# A helical minibinder against a DivIVA domain-containing protein

The target is a DivIVA domain-containing protein from Candidatus Moranbacteria bacterium.

Target sequence: MMTYDIDPNRSFEQNIFFEVKRRAHEQGVTDLNEYLDLVTEVIAEKLDDGVLTKHDDLTQLRSDLEHRFSELGDVTDEY

Starting binder sequence: PPPPLSPLEIAEAEDELIWLEAVIMLARARRIRRTDPGANPVLVNMTIAIAKRMIKGYFRRERARRAQQQ

The two are predicted to dock like this:
Amino acid sequence: MMTYDIDPNRSFEQNIFFEVKRRAHEQGVTDLNEYLDLVTEVIAEKLDDGVLTKHDDLTQLRSDLEHRFSELGDVTDEY
Amino acid sequence: PPPPLSPLEIAEAEDELIWLEAVIMLARARRIRRTDPGANPVLVNMTIAIAKRMIKGYFRRERARRAQQQ
Repeated sequence: MMTYDIDPNRSFEQNIFFEVKRRAHEQGVTDLNEYLDLVTEVIAEKLDDGVLTKHDDLTQLRSDLEHRFSELGDVTDEY
Repeated sequence: PPPPLSPLEIAEAEDELIWLEAVIMLARARRIRRTDPGANPVLVNMTIAIAKRMIKGYFRRERARRAQQQ
């Protein structure tokens, strides 16, 4: 049940969001500015790893992840 | 035909490019720090700090623009 395949198109944004949410919880981040710093850090790591490239729409990805900031207060994804 | 961008929209689009360049700069500098033992660590770490400052500056300006437009 917990080992299903992830849609590749969802996995980039979802993977990054999951990582950002995890770091935010570990660091006690609740401020939008700190959240956006984390988003940028993770995008830079994915660029470093080669998962993302400069040819991907990075500004759209950042914007989509910013829109999901309200989900940080939703603890339903911890399981 | 779509209407032309306003001067504010052009400035915002240009600022988006600054964020993009800073993120790419940050990623490249971190890769160099991790993979190139011959790289000057003071210079590499300074580049990372500059990139992070550019990113923080972008978000500060973006939030100020949104507050003024709202």

Nothing here rests on measurement: every structure and every effect on binding is a prediction.

## The first helix and its neighbours

The first variant changes the starting binder's Glu16 to Ala, Ala27 to Leu and Arg30 to Leu, and its predicted binding is severely impaired. Glu16 and Arg30 normally form salt bridges with the target's Arg62 and Glu41, while Ala27 lies against target Ala44 and Leu47. The variant has no reliable docked structure, perhaps because it gives up charge pairing while crowding a close fit. The starting design remains the running best.

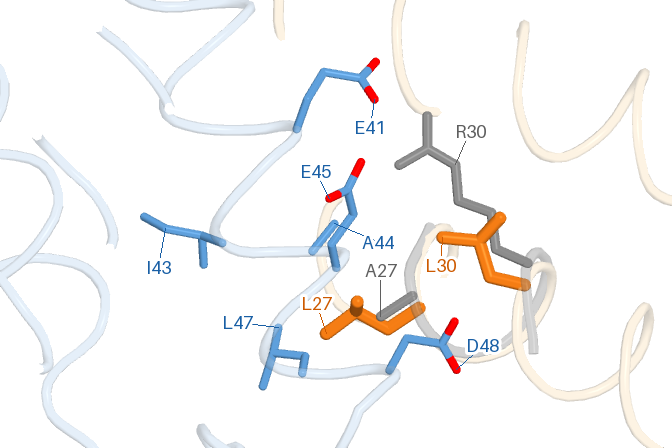
Ala27 to Leu and Arg30 to Leu, overlaid on the earlier pose near target Glu41, Ala44 and Leu47, with old side chains gray, new ones orange and target residues blue. Dashes in these pictures mark polar contacts in a single prediction; a bond that most other predictions lack is treated as absent in the text.

With Glu16 to Tyr, Val23 to Ala and Lys52 to Leu, modelled binding falls far short of the running best. Tyrosine lacks the charge to pair with target Arg62, and alanine offers less surface than valine to target Thr40, Ala44 and Leu47. Lys52's salt bridge to target Glu41 goes too. No dependable pose emerges to show which loss matters.

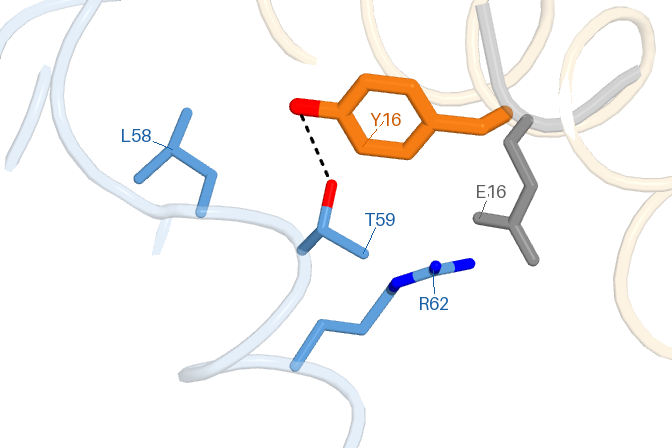
Glu16 to Tyr beside target Leu58, Thr59 and Arg62.

## Where the second helix meets the target

The form carrying Ala49 to Arg, Lys56 to Arg and Phe59 to Tyr is expected to perform worse than the running best. Originally, Ala49 makes no lasting contact, Lys56 grazes target Asp37, and Phe59 rests on target Leu36 and Arg62. An added hydroxyl may suit that leucine poorly, although the variant's placement is too uncertain to tell.

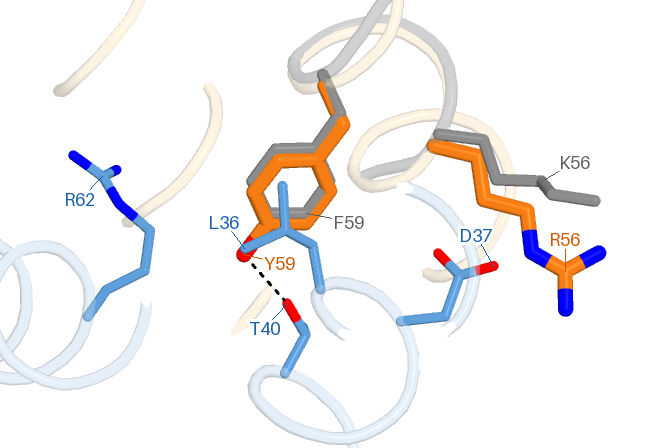
Phe59 to Tyr and Lys56 to Arg near target Leu36, Asp37 and Arg62.

Predicted binding is essentially unchanged by Arg33 to Lys, Arg53 to Met and Arg63 to Ala. Binder positions 33 and 53 have no steady contact before or after. Arg63 hydrogen-bonds to target Asn33, which alanine only brushes, so this bond appears dispensable here. The substitutions are not kept.

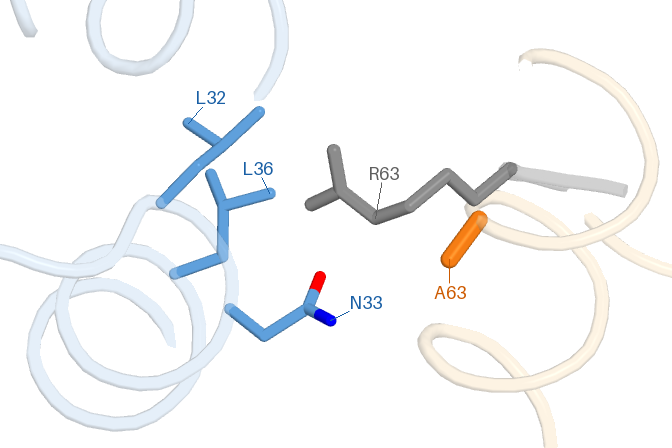
Arg63 to Ala beside target Leu32, Asn33 and Leu36.

## Along the target's helix toward Asp48

Combining Val23 to Ala, Arg31 to Gly and Ile55 to Leu gives a variant predicted to underperform the running best by a wide margin. Arg31 lies along target Asp48, pairs with its charge and hydrogen-bonds to the backbone of Leu47 and Asp48. Glycine offers none of this and tends to loosen helices. The other substitutions alter side chains that pack against target Thr40, and the model finds no convincing pose.

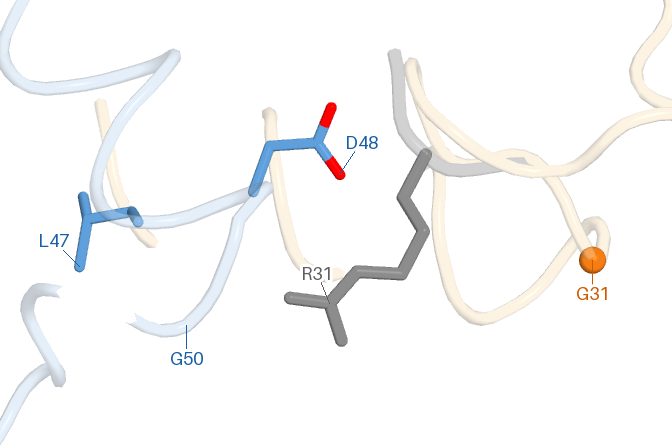
Arg31 to Gly, overlaid on the earlier pose by target Leu47, Asp48 and Gly50.

The variant with Arg28 to Ile, Lys52 to His and Phe59 to Asp is computed to bind worse than the running best. Replacing Arg28 removes a positive charge near target Lys54, which should be welcome. However, aspartate is a poor substitute for a ring against target Leu36, and it brings negative charge toward target Asp37. Histidine is also unlikely to keep the salt bridge to target Glu41. With no trustworthy pose, these remain inferences.

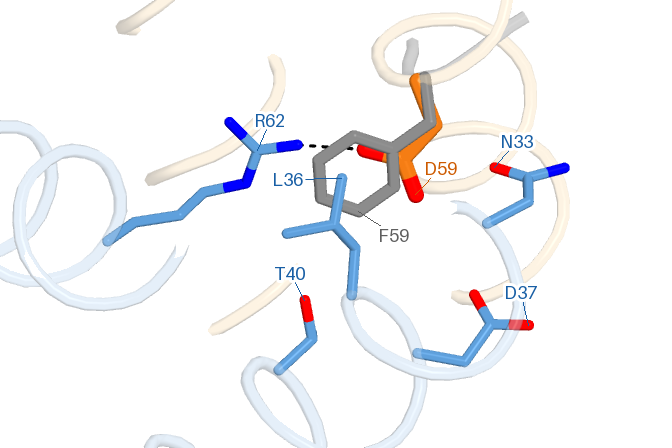
Phe59 to Asp among target Leu36, Asp37, Thr40 and Arg62.

## The surface around the binder's Trp19

Leu8 to Glu, Trp19 to Phe and Lys52 to Ile together leave predicted binding badly impaired. Leu8 has no steady target contact, whereas Trp19 spans target Thr40, Ile43, Leu58, Thr59 and Arg62 and hydrogen-bonds to Thr40. Phenylalanine is smaller and has no ring NH to donate. That could explain why the variant cannot be placed confidently, though it also lacks the lysine that pairs with target Glu41.

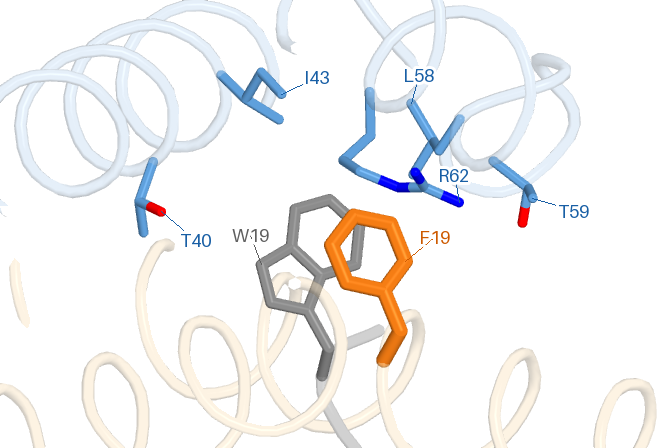
Trp19 to Phe against target Thr40, Ile43, Leu58, Thr59 and Arg62.

The next variant, Val23 to Ile with Phe59 to Ser and Arg63 to Leu, underperforms the running best in the model, and its pose is unresolved. Isoleucine adds bulk by target Ala44 and Leu47, while serine is too small to cover target Leu36 as the ring does. Losing the hydrogen bond to target Asn33 seems a weaker explanation, since the Arg63 to Ala variant tolerates that.

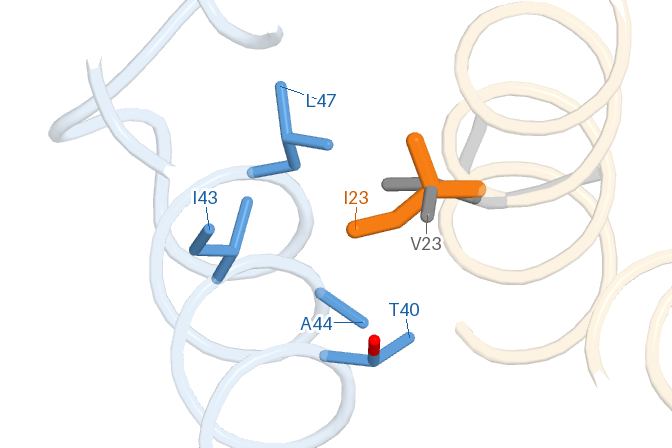
Val23 to Ile facing target Thr40, Ile43, Ala44 and Leu47.

With Trp19 to Gln, Arg34 to Lys and Arg63 to Asn, the binder is predicted to perform far worse than the running best. Glutamine can donate a hydrogen bond but has no broad face to lay on target Ile43 and Leu58. Lysine retains the charge with which Arg34 pairs with target Asp48. The missing ring is therefore a plausible cause, although no credible pose confirms it.

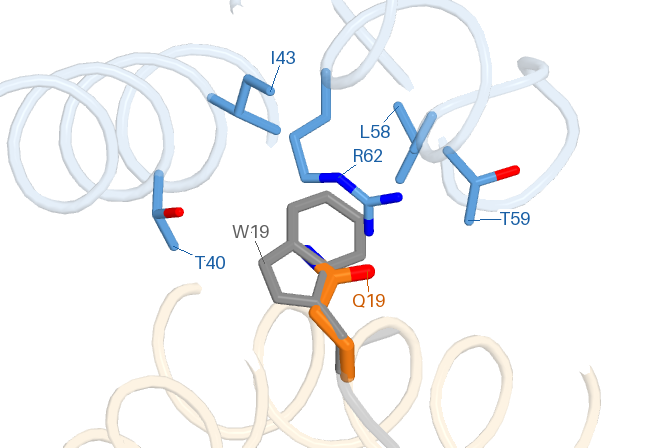
Trp19 to Gln, overlaid on the earlier pose near target Thr40, Ile43 and Leu58.

Trp19 to Phe and Lys52 to Ile return, now with Arg63 to Glu, and modelled binding is impaired. As before, the hydrogen bond to target Thr40 and the lysine's salt bridge are unavailable, and the docking is uncertain. The drop is smaller than when this pair accompanies Leu8 to Glu, a difference the contacts do not explain.

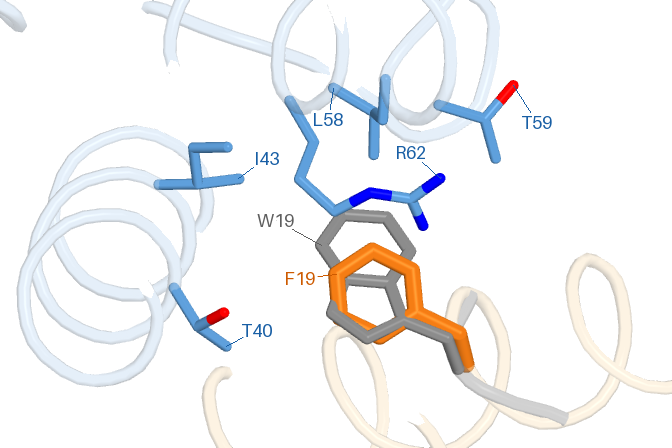
Trp19 to Phe, overlaid on the earlier pose near target Thr40, Leu58 and Arg62.

A variant with Glu16 to Arg, Trp19 to Phe and Lys52 to Gln is expected to trail the running best by far. Reversing the charge at binder position 16 would turn attraction to target Arg62 into repulsion, right beside the shrunken ring at position 19. These neighbouring changes may compound each other, but the model settles on no pose.

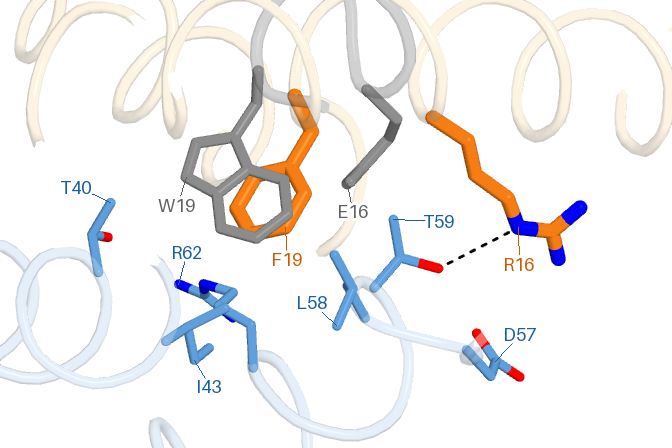
Trp19 to Phe and Glu16 to Arg near target Thr40, Leu58, Thr59 and Arg62.

The form with Trp19 to Tyr, Val23 to Leu and Ala27 to Ile performs much worse than the running best in the prediction. These positions occupy successive turns of the first helix, covering the target from Leu58 and Ile43 to Ala44 and Leu47. All remain largely hydrophobic, yet no reliable pose results, suggesting that shape matters as well as greasiness.

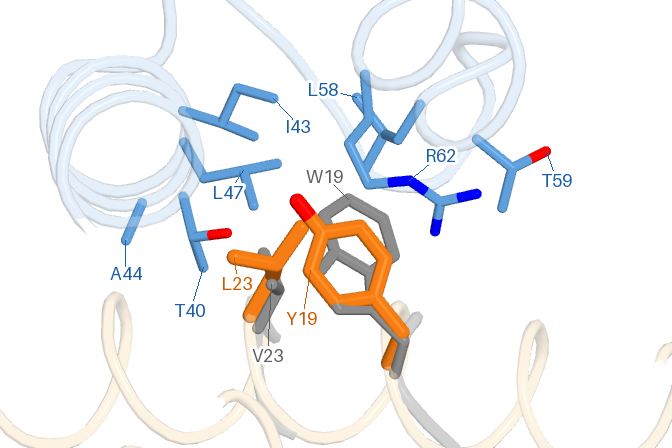
Trp19 to Tyr and Val23 to Leu, overlaid on the earlier pose near target Thr40, Ile43, Ala44 and Leu47.

## Around the target's Arg62 and Glu66

Pro7 to Glu, Lys52 to Ser and Glu62 to Arg together give greatly improved predicted binding. Binder position 7 stays clear of the target, and Ser52 gives up the salt bridge to target Glu41, which is evidently not essential. The binder's Glu62 has no steady partner, but its replacement pairs with target Glu66 despite lying near the like-charged target Arg62. Binder Glu16 also gains packing on target Thr59. The new salt bridge is an appealing explanation, though it is not tested alone. All three substitutions pass into the new running best.

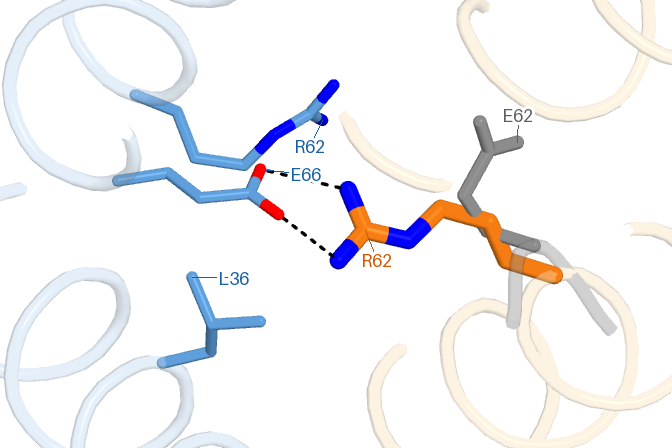
The binder's Glu62 to Arg near target Leu36, Arg62 and Glu66.

On this background, Glu16 to Tyr, Leu26 to Met and Arg31 to Lys yield a variant computed to underperform the running best severely. Tyrosine again forfeits the salt bridge to target Arg62, and methionine alters the side chain resting on target Ala44. Lysine keeps its charge but may not reproduce arginine's hydrogen bonds to the backbone of target Leu47 and Asp48. The pose is too doubtful to separate these effects.

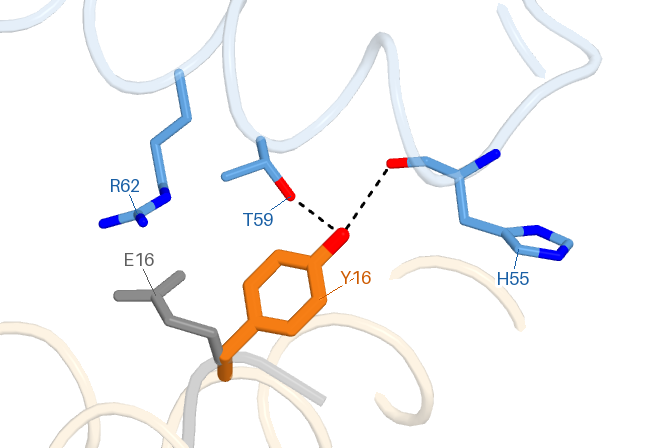
Glu16 to Tyr beside target His55, Thr59 and Arg62.

With Ile10 to Ala, Arg28 to Met and Tyr58 to Phe, the binder is predicted to perform better than the running best. Position 10 has no steady contact either way. Methionine removes the positive charge near target Lys54, which may relieve repulsion. Phe58 still lies against target Arg62 without the tyrosine's hydrogen bond, and binder Glu16 loses its packing on target Thr59. No substitution can be credited individually, and all three join the running best.

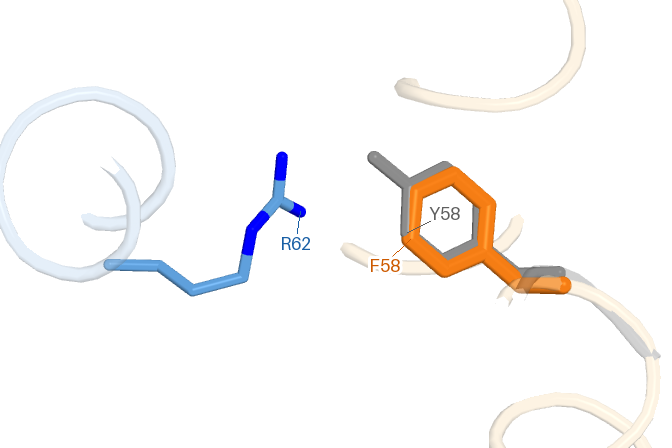
Tyr58 to Phe against target Arg62.

## The target's Thr40 to Asp48 stretch and its flanks

Modelled binding is impaired by Val23 to Ile, Arg31 to Gly and Arg63 to Gln. Isoleucine keeps valine's contacts with target Ala44 and Leu47 and adds Thr40 and Ile43. Meanwhile, binder Trp19 loses its hydrogen bond and packing with Thr40, and binder Arg30 its salt bridge to target Glu41, perhaps because the added bulk shifts the helix. Gly31 scarcely reaches target Asp48, and Gln63 leaves target Asn33. Gains at one position can thus come with losses nearby.

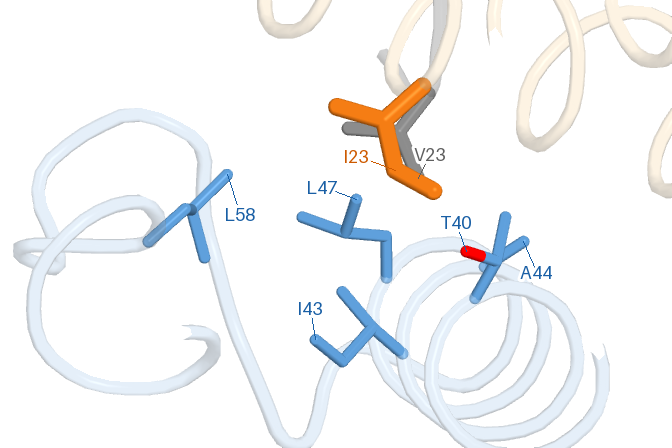
Val23 to Ile among target Thr40, Ile43, Ala44 and Leu47.

The variant with Leu26 to Tyr, Arg34 to Pro and Arg63 to Gln falls far below the running best in predicted binding. Tyrosine keeps the contact with target Ala44 and extends onto Glu41, possibly displacing binder Arg30, whose salt bridge there disappears. Proline loses Arg34's salt bridge and backbone hydrogen bond to target Asp48, and may distort the helix. Binder Val23 also slips off target Leu47, while Gln63 only skims target Asn33.

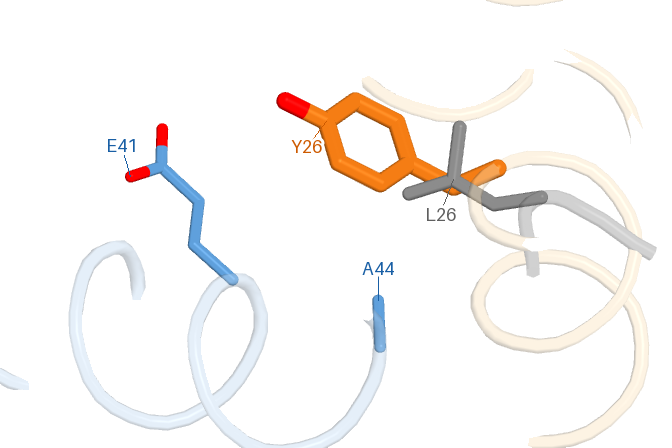
Leu26 to Tyr beside target Glu41 and Ala44.

The form with Trp19 to Tyr, Val23 to Tyr and Phe58 to Trp is expected to perform far worse than the running best. It replaces the indole on target Thr40, puts a large ring where valine meets target Ala44 and Leu47, and enlarges the ring on target Arg62. Crowding is a reasonable guess, as no well-defined complex is found.

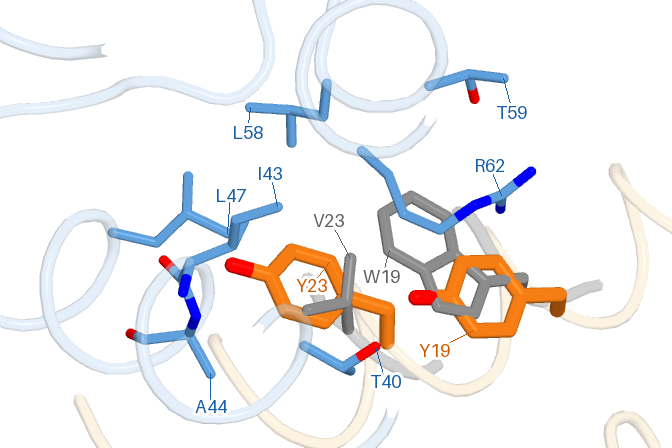
Val23 to Tyr and Trp19 to Tyr, overlaid on the earlier pose near target Thr40, Ala44, Leu47 and Leu58.

Changing the binder's Glu16 to Leu, Phe59 to Val and Arg62 to Gln impairs predicted binding. Leu16 merely brushes target Thr59 and Arg62, with no salt bridge. Val59 loses the ring's packing on target Leu36 and Arg62. Gln62 hydrogen-bonds to target Arg62 and avoids the like-charge encounter, but surrenders the pairing with target Glu66. Binder Trp19 and Leu20 gain contact with target Thr59, apparently too little to compensate, and Leu26 leaves target Ala44.

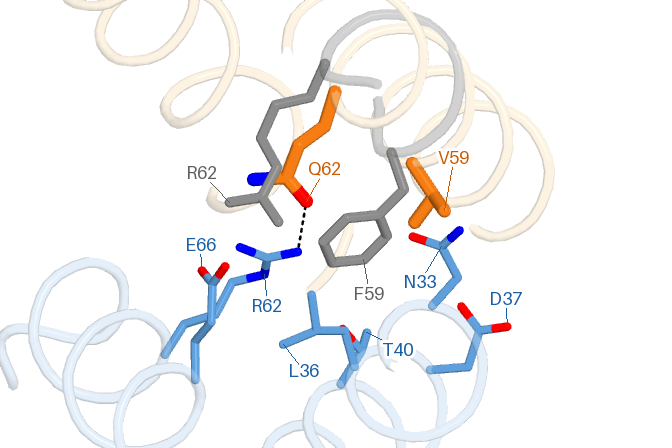
The binder's Arg62 to Gln and Phe59 to Val near target Leu36, Arg62 and Glu66.

## What the target asks of a binder

The best design overall carries Pro7 to Glu, Ile10 to Ala, Arg28 to Met, Lys52 to Ser, Tyr58 to Phe and Glu62 to Arg. It is predicted to bind far better than the start, with a confidently modelled interface.

Final sequence: PPPPLSELEAAEAEDELIWLEAVIMLAMARRIRRTDPGANPVLVNMTIAIASRMIKGFFRRRRARRAQQQ

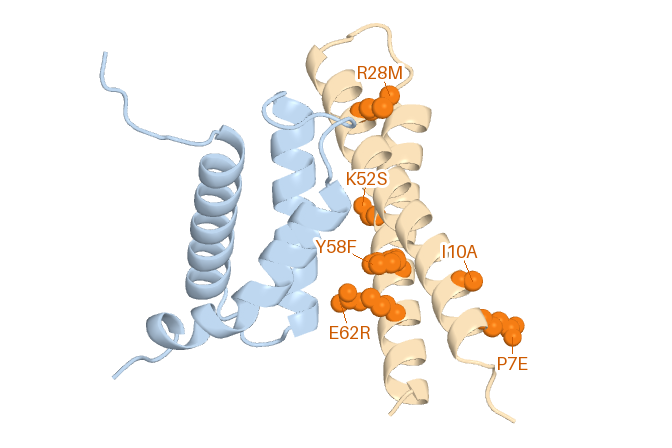
The final complex, with the target pale blue, the binder pale orange and side chains that differ from the start as orange spheres.

The predictions favor a closely fitted hydrophobic face, though every variant combines substitutions and single-position preferences are inferred. Binder position 19 suits tryptophan, which covers target Ile43, Leu58 and Arg62 and hydrogen-bonds to Thr40. Compact Val23 and Ala27 fit target Ala44 and Leu47, supported by the binder's Leu20, Ile24, Leu26 and Ile55. Phenylalanines at binder positions 58 and 59 rest on target Arg62, with the latter also covering Leu36.

Around this face, the predictions favor complementary charges: binder Glu16 for target Arg62, Arg30 for Glu41 and Lys56 for Asp37. Arginines at binder positions 31 and 34 hold the target around Asp48, and those at 62 and 66 pair with target Glu66. The binder's Lys52 salt bridge, Tyr58 hydroxyl and Arg63 hydrogen bond appear optional.

The modelled results argue against replacing the binder's Trp19 or Phe59, resizing Val23, enlarging Ala27, removing the negative charge at position 16, or putting glycine at 31 or proline at 34. More tentatively, they favor keeping positive charge away from the target's Lys54.